# Editing an antibody Fv against butyrate kinase

The target is bacterial butyrate kinase: MSKIFKILTINPGSTSTKIAVFDNEDLVFEKTLRHSSEEIGKYEKVSDQFEFRKQVIEEALKEGGVKTSELDAVVGRRRTS

The starting Fv is: VH: EVQLVQSGAEVKKPGESLKISCKGSGYKFTTYSIGWVRQMPGKGLEWMGIIRVARSVTRYSPSFQGQVTISADKSITTAYLQWSSLKASDTAMYYCARRTPNIDSRRLDLWGQGTLVTVSS VL: DIVMTQTPLSSPVTLGQPASISCRSSQSLVKKYGNTYLSWLQQRPGQPPRLLIYEVSRRASGVPDRFSGSGAGTDFTLKISRVEAEDVGVYYCMQSLQSPYTFGGGTKVEIK

In silico complex, binder last:
Amino acid sequence: MSKIFKILTINPGSTSTKIAVFDNEDLVFEKTLRHSSEEIGKYEKVSDQFEFRKQVIEEALKEGGVKTSELDAVVGRRRTS
Amino acid sequence: EVQLVQSGAEVKKPGESLKISCKGSGYKFTTYSIGWVRQMPGKGLEWMGIIRVARSVTRYSPSFQGQVTISADKSITTAYLQWSSLKASDTAMYYCARRTPNIDSRRLDLWGQGTLVTVSS
Amino acid sequence: DIVMTQTPLSSPVTLGQPASISCRSSQSLVKKYGNTYLSWLQQRPGQPPRLLIYEVSRRASGVPDRFSGSGAGTDFTLKISRVEAEDVGVYYCMQSLQSPYTFGGGTKVEIK
């Protein structure tokens, strides 16, 4: 397979969310988004919470040299204990 | 043991080619990038460029663009720095260093022991 | 290119006394959301550089707590609270905000 699939992963934690971009199985970059569960929960509206996450993720993608339009998938993960 | 091991010292003449190596071991090689740093005798450190080894994506310092080639062979966990035609001014110590994939800091957390390259008539 | 300026060029210190090294950048090393791309490296005589401090103040693994970093924006400081014989060497600040990465000119710490 010659096509490269660019994948954004989102791994939430209690005080941070780890995001990463992969080209197939190869890591391109990762970033830790520091937050508290209280910080996320303080947004008044669901739409504000969504917009906050989108904005931070888009800025992280830009910093990592990845355009949002280049993503083939977004995969969420649950942190296990 | 997590380490970067570089090839041995080289003594060359102007106009000769050279390829030096940096072998990573004890960690997942494709997770990190490998950068190259020059230290001329008695001088400080200079950034030469970096390779994201997973896809061989390189970025050169403007001062070194076209002067050297950075490459990697991930099947043997090795990065390379090479010259097609050495100059006397290439005499220096060359270090490889790995850069973390975490873009919050972009830190160089592991360094090779260095490869001394001497170019003289 | 971001210019990194270190002072002093040489810092002779008595064993057990503190040392302080200054680094200034020609522009802010802070990126949106507060990340600061400043590291400190140690190069002992005849050895490769070694990461000491990253993100201004975070100690790398295995680095003794007598090393501390501080600063903000364009002004940064590395301190050694009590200099030991093994601390002799040249210290460099480094920015990784943008390519090319650039280093300070180095500060030689020596026992005197």
């Amino acid at each position: 397979m010659s096509k490269i699939f660019k994948i954004l992963t989102i791994n939430p934690g209690s005080t941070s969310t780890k995001i990463a971009v992969f080209d197939n199985e190869d890591l391109v970059f990762e970033k830790t988004l520091r937050h508290s569960s209280e910080e996320i929960g303080k947004y008044e509206k669901v739409s504000d919470q969504f917009e906050f996450r989108k904005q931070v993720i888009e800025e992280a993608l830009k910093e990592g040299g990845v355009k949002t339009s280049e993503l083939d998938a977004v995969v969420g993960r649950r942190r296990t204990s | 043991e997590v380490q970067l091991v570089q090839s041995g010292a080289e003594v060359k003449k102007p106009g000769e080619s050279l390829k030096i190596s940096c072998k990573g071991s004890g960690y997942k090689f494709t997770t990190y990038s490998i950068g190259w740093v020059r230290q001329m005798p008695g001088k400080g450190l200079e950034w030469m460029g970096i390779i994201r080894v997973a896809r061989s994506v390189t970025r050169y310092s403007p001062s070194f663009q076209g002067q050297v080639t950075i490459s990697a062979d991930k099947s043997i966990t090795t990065a390379y720095l090479q010259w097609s035609s050495l100059k006397a001014s290439d005499t220096a110590m060359y270090y490889c260093a790995r850069r973390t994939p975490n873009i919050d800091s972009r830190r160089l957390d592991l360094w090779g022991q260095g490869t001394l390259v001497t170019v003289s008539s | 290119d971001i210019v990194m300026t270190q002072t002093p060029l040489s810092s002779p210190v008595t064993l057990g006394q503190p040392a302080s090294i200054s680094c200034r950048s020609s522009q802010s090393l802070v990126k949106k959301y507060g990340n600061t791309y400043l590291s400190w490296l140690q190069q002992r005589p005849g050895q490769p550089p070694r990461l000491l401090i990253y993100e201004v103040s975070r100690r790398a693994s295995g680095v003794p707590d007598r090393f501390s970093g501080s600063g903000a924006g364009t002004d940064f400081t590395l301190k050694i609270s009590r200099v030991e014989a093994e601390d002799v060497g040249v210290y460099y600040c480094m920015q990784s905000l943008q390519s090319p990465y650039t280093f300070g000119g180095g500060t030689k710490v020596e026992i005197k």

Every structure here is computed, and all statements about binding are inferred from those models rather than measured.

## The CDR-H3 loop and target residues 29 to 32

The first mutant changes H:aspartate 104 to threonine and L:tyrosine 37 to phenylalanine. (H: and L: mark the heavy and light chains, each numbered sequentially; target residues have no prefix.) H:Asp104 forms a salt bridge with Lys31 and a hydrogen bond to the Thr32 backbone, while L:Tyr37 hydrogen-bonds to Glu63. Predicted affinity decreases sharply, so the starting Fv remains the working design. No reliable pose emerges. Losing the charge, the tyrosine hydroxyl or both could be responsible.

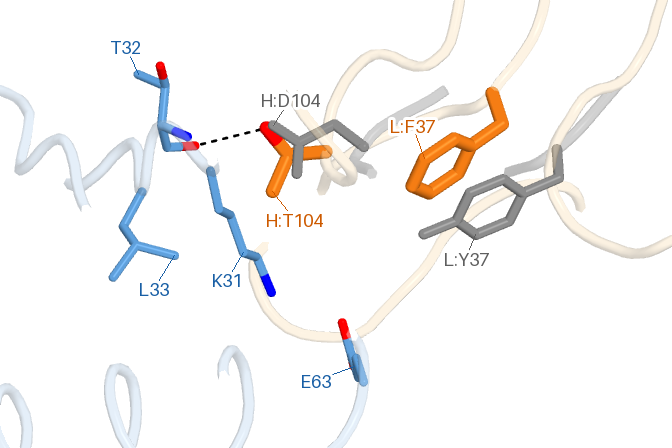
H:Asp104 to threonine and L:Tyr37 to phenylalanine near Lys31, Thr32 and Glu63, with old side chains gray, new ones orange and target residues blue. The close-ups each come from a single predicted structure, whose polar contacts are dashed; the description keeps to bonds found in a majority of the models.

The next edit is H:isoleucine 103 to valine. The isoleucine rests against Phe29, Lys31 and Glu63, and its backbone hydrogen-bonds to that of Glu30. The result is a decrease in predicted affinity. The complex cannot be modelled with confidence, but valine, one carbon smaller, may cover too little of this surface.

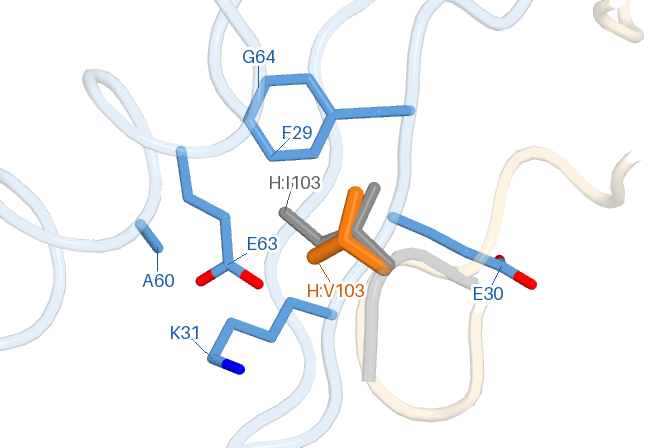
H:Ile103 to valine, with Phe29, Glu30, Lys31 and Glu63.

Changing H:isoleucine 103 to leucine rearranges the side chain facing those same residues. Predicted affinity increases, and this mutant becomes the working design. Leucine keeps the same partners, but the pose shifts. H:Lys28 meets Asp26, H:Arg52 bonds to the Glu63 backbone and H:Arg55 nears the like-charged Lys6, while some light-chain contacts disappear. Moving the branch away from the backbone may let the heavy chain settle more favorably.

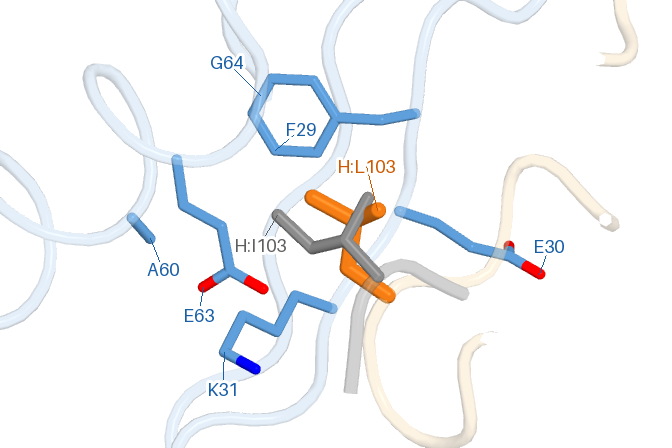
H:Ile103 to leucine, with Phe29, Glu30, Lys31 and Glu63.

Next, H:leucine 103 to lysine puts a charge where leucine touches Phe29, Lys31 and Glu63. A large decrease in predicted affinity follows, with no dependable pose. Although Glu63 offers an opposite charge, partly burying an amine beside Phe29 and Lys31 is probably too costly.

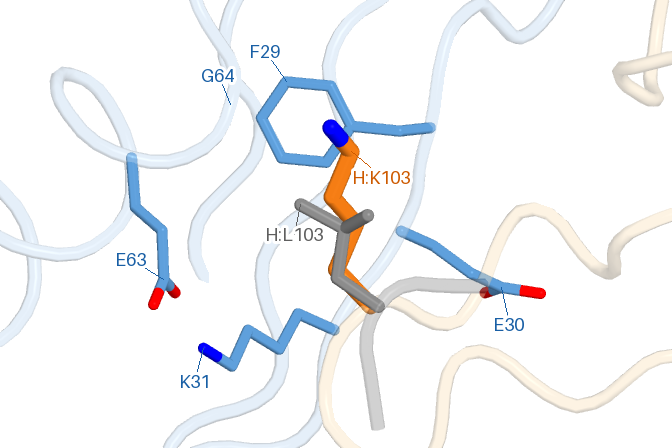
H:Leu103 to lysine, with Phe29, Lys31 and Glu63.

## CDR-H2 alongside CDR-H3

One mutant pairs H:alanine 54 to valine with H:aspartate 104 to asparagine. The alanine has no lasting contact; the aspartate now lies against Lys31 and Thr32 and hydrogen-bonds to the latter. Predicted affinity increases, and both edits join the working design. H:Val54 reaches Asp26 and Val28, and H:Arg52 and H:Arg55 also close onto Val28. H:Asn104 retains the packing and the bond to the Thr32 backbone, but not the additional bond to that residue. Better burial of Val28 is a plausible reason, though neither edit is tested alone.

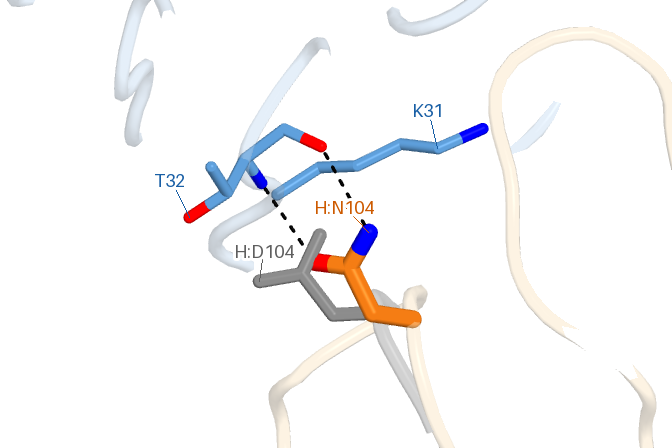
H:Asp104 to asparagine, with Lys31 and Thr32.

Another combines H:leucine 103 to phenylalanine, at the Phe29 patch, with H:arginine 106 to glutamate, where arginine forms a salt bridge to Glu63. Here predicted affinity decreases. The ring keeps Phe29 and Lys31 but touches Gly64 instead of Glu63, and H:Glu106 finds no stable partner. L:Lys31 gains a salt bridge to Glu63, apparently too little to offset the charge reversal, the bulkier ring or both.

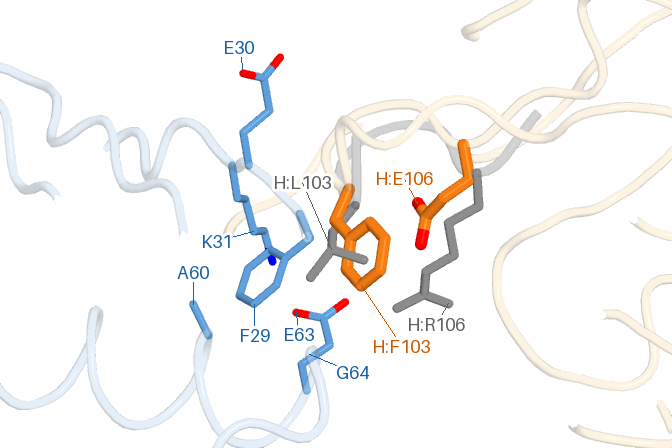
H:Leu103 to phenylalanine and H:Arg106 to glutamate, with Phe29, Lys31, Glu63 and Gly64.

H:arginine 55 to lysine comes together with H:leucine 103 to methionine. The arginine, near Lys6, contacts Val28 and forms salt bridges with Asp23 and Glu70; the leucine sits against Phe29, Lys31 and Glu63. Predicted affinity decreases steeply. Methionine preserves leucine's contacts, whereas H:Lys55 loses both salt bridges yet stays near Lys6, and H:Arg52 leaves Val28. This points tentatively to position 55, where lysine lacks the reach and broad bonding group of arginine.

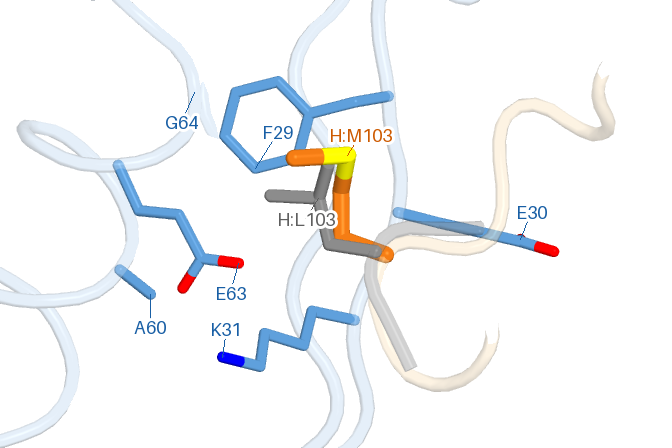
H:Leu103 to methionine, with Phe29, Lys31 and Glu63.

## CDR-H2 and the light-chain loops

The following mutant carries H:arginine 55 to tryptophan and L:lysine 32 to tryptophan. The arginine bridges Asp23 and Glu70, while L:Lys32 only grazes the target's Lys31. The pair decreases predicted affinity. H:Trp55 hydrogen-bonds to Asp23 and covers Val28, Gly65 and Val66, and L:Trp32 lies on Val56 and Glu59. The extra packing seemingly cannot replace the salt bridges.

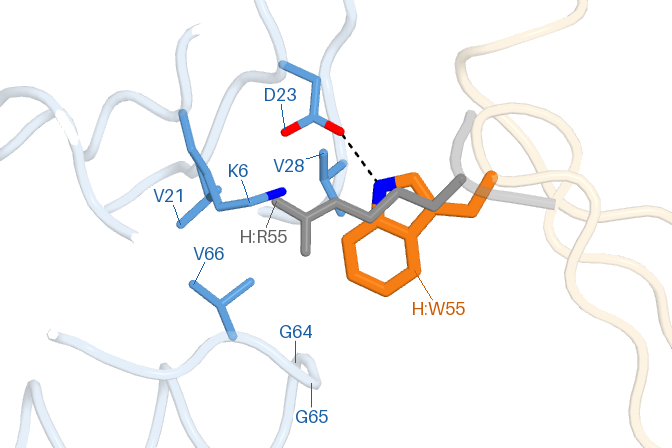
H:Arg55 to tryptophan, with Asp23, Val28, Gly65 and Val66.

With H:arginine 52 to glycine, the edited side chain is one that leans on Val28 and hydrogen-bonds to the Gly64 backbone. Predicted affinity decreases greatly, and the pose becomes uncertain. Glycine can supply neither side-chain contact, and its flexibility may also loosen the loop.

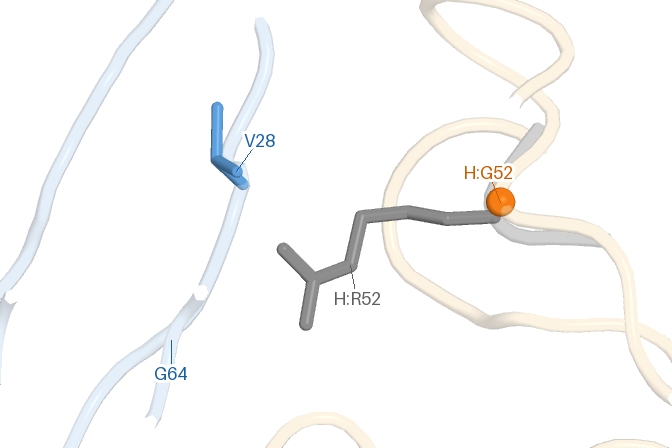
H:Arg52 to glycine, laid onto the working design's pose, with Val28 and Gly64.

L:arginine 58 to lysine alters a residue with no persistent target contact. Predicted affinity is essentially unchanged, and the edit is not kept. Lysine makes no lasting contact either, so the target probably senses little difference.

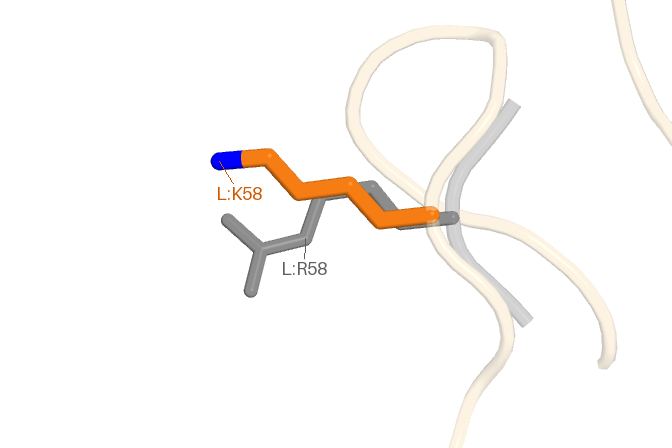
L:Arg58 to lysine, with no target residue close enough to draw.

Then comes H:leucine 103 to isoleucine with L:tyrosine 33 to aspartate. The leucine occupies the Phe29 patch, and the tyrosine touches Val56. Predicted affinity holds about level, leaving the working design as it is. Isoleucine keeps leucine's partners, while L:Asp33 gains a salt bridge to Lys31 but sits near the like-charged Glu63. Since leucine earlier outperformed isoleucine, the aspartate may be compensating.

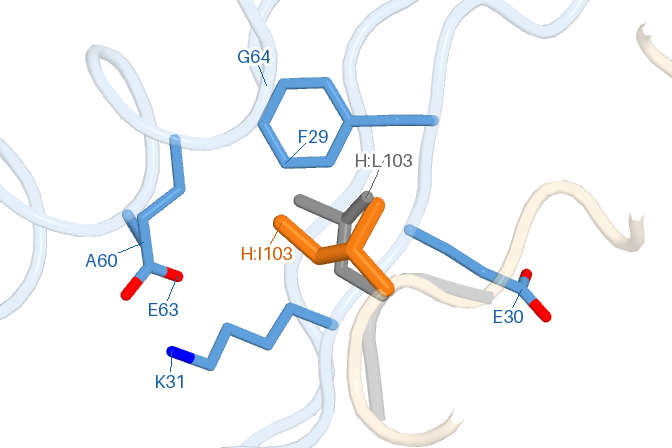
H:Leu103 to isoleucine, with Phe29, Lys31 and Glu63.

## The heavy chain around Val28 and Thr32

H:arginine 55 to tyrosine is paired with H:arginine 107 to proline. The former arginine engages Asp23, Val28 and Glu70; the latter has no regular partner on the target. Predicted affinity decreases. Tyrosine hydrogen-bonds to Lys6 and Asp23 and still touches Val28, but H:Arg52 and H:Val54 lose that residue. The missing salt bridges and looser packing probably outweigh contacts gained elsewhere, though proline could also alter CDR-H3 without touching the target.

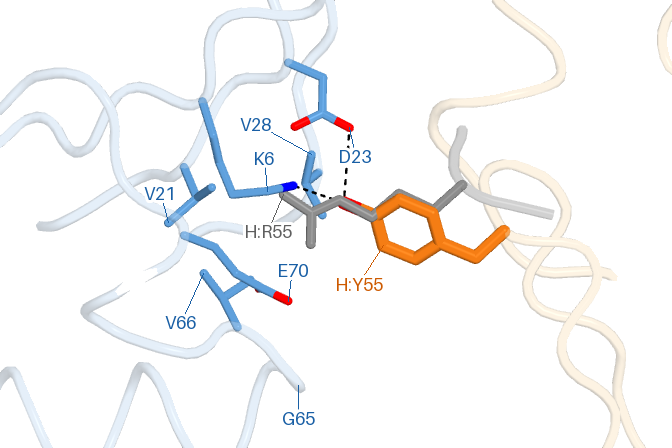
H:Arg55 to tyrosine, with Lys6, Asp23, Val28 and Glu70.

H:leucine 103 to glutamine and H:asparagine 104 to arginine change neighbors that together contact Phe29 through Thr32. The decrease in predicted affinity is large, and no trustworthy pose results. Glutamine may be too polar for Phe29, and arginine may repel Lys31.

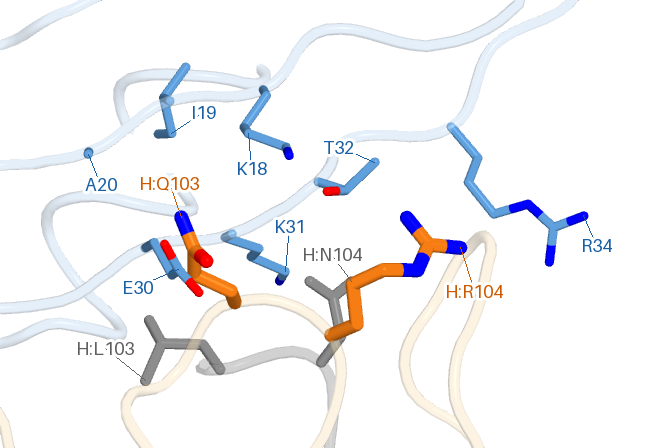
H:Leu103 to glutamine and H:Asn104 to arginine, laid onto the working design's pose, with Glu30, Lys31, Thr32 and Arg34.

Another mutant combines H:valine 54 to alanine with L:serine 99 to alanine. The valine touches Asp26 and Val28, while the serine has no consistent contact. Predicted affinity decreases. Neither alanine engages the target, H:Arg52 slips off Val28, and H:Arg55 loses its Asp23 salt bridge. Valine likely helps position its neighbors, although the light-chain edit may contribute.

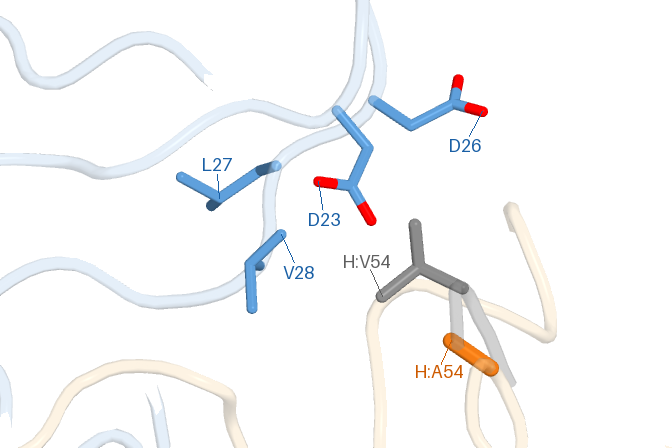
H:Val54 to alanine, with Asp23, Asp26, Leu27 and Val28.

H:asparagine 104 to glutamine lengthens a residue that contacts Lys31 and Thr32 and bonds to the Thr32 backbone. This brings a decrease in predicted affinity. Glutamine keeps those interactions and even adds a hydrogen bond to Thr32, so the contacts do not explain the result.

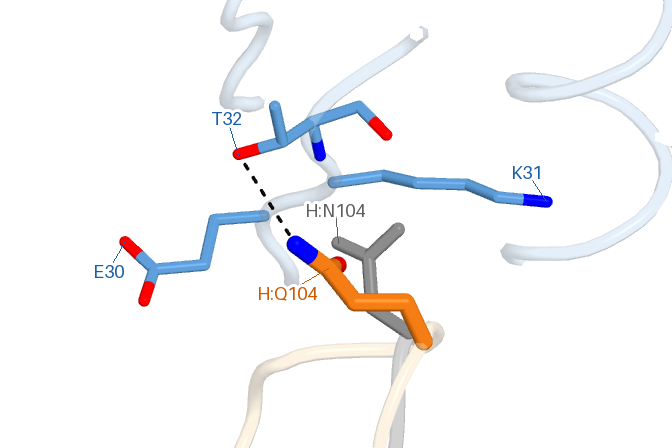
H:Asn104 to glutamine, with Glu30, Lys31 and Thr32.

## The interface as a whole

The best design carries H:alanine 54 to valine, H:isoleucine 103 to leucine and H:aspartate 104 to asparagine. Its predicted affinity is far above that of the starting Fv, and its interface is modelled with moderate confidence.

Its sequence is: VH: EVQLVQSGAEVKKPGESLKISCKGSGYKFTTYSIGWVRQMPGKGLEWMGIIRVVRSVTRYSPSFQGQVTISADKSITTAYLQWSSLKASDTAMYYCARRTPNLNSRRLDLWGQGTLVTVSS VL: DIVMTQTPLSSPVTLGQPASISCRSSQSLVKKYGNTYLSWLQQRPGQPPRLLIYEVSRRASGVPDRFSGSGAGTDFTLKISRVEAEDVGVYYCMQSLQSPYTFGGGTKVEIK

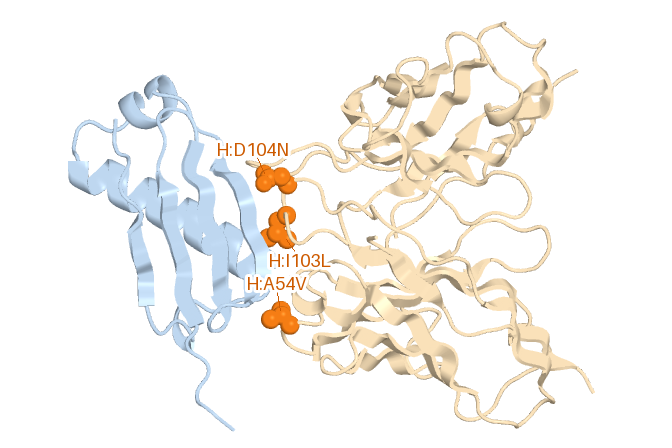
The final complex, with the target pale blue, the binder pale orange and side chains that differ from the start as orange spheres.

The predictions favor a binder whose heavy chain follows the target strand from Asp26 to Thr32. In CDR-H3, H:Pro101 and H:Leu103 make backbone hydrogen bonds with Glu30. Position H:103 suits a medium-sized aliphatic side chain against Phe29, preferably leucine, and H:104 a short polar one such as asparagine. H:Arg106 supplies a positive partner for Glu63.

In CDR-H2, the models prefer Val28 enclosed by H:Arg52, a small hydrophobic residue such as H:Val54, and H:Arg55, which also reaches Asp23 and Glu70. The light chain makes fewer contacts and appears more tolerant at L:33 and L:58.

The predictions argue against smaller, polar or charged residues at H:103, longer ones at H:104, and giving up the contacting arginines, even when an aromatic replacement offers more packing or new hydrogen bonds.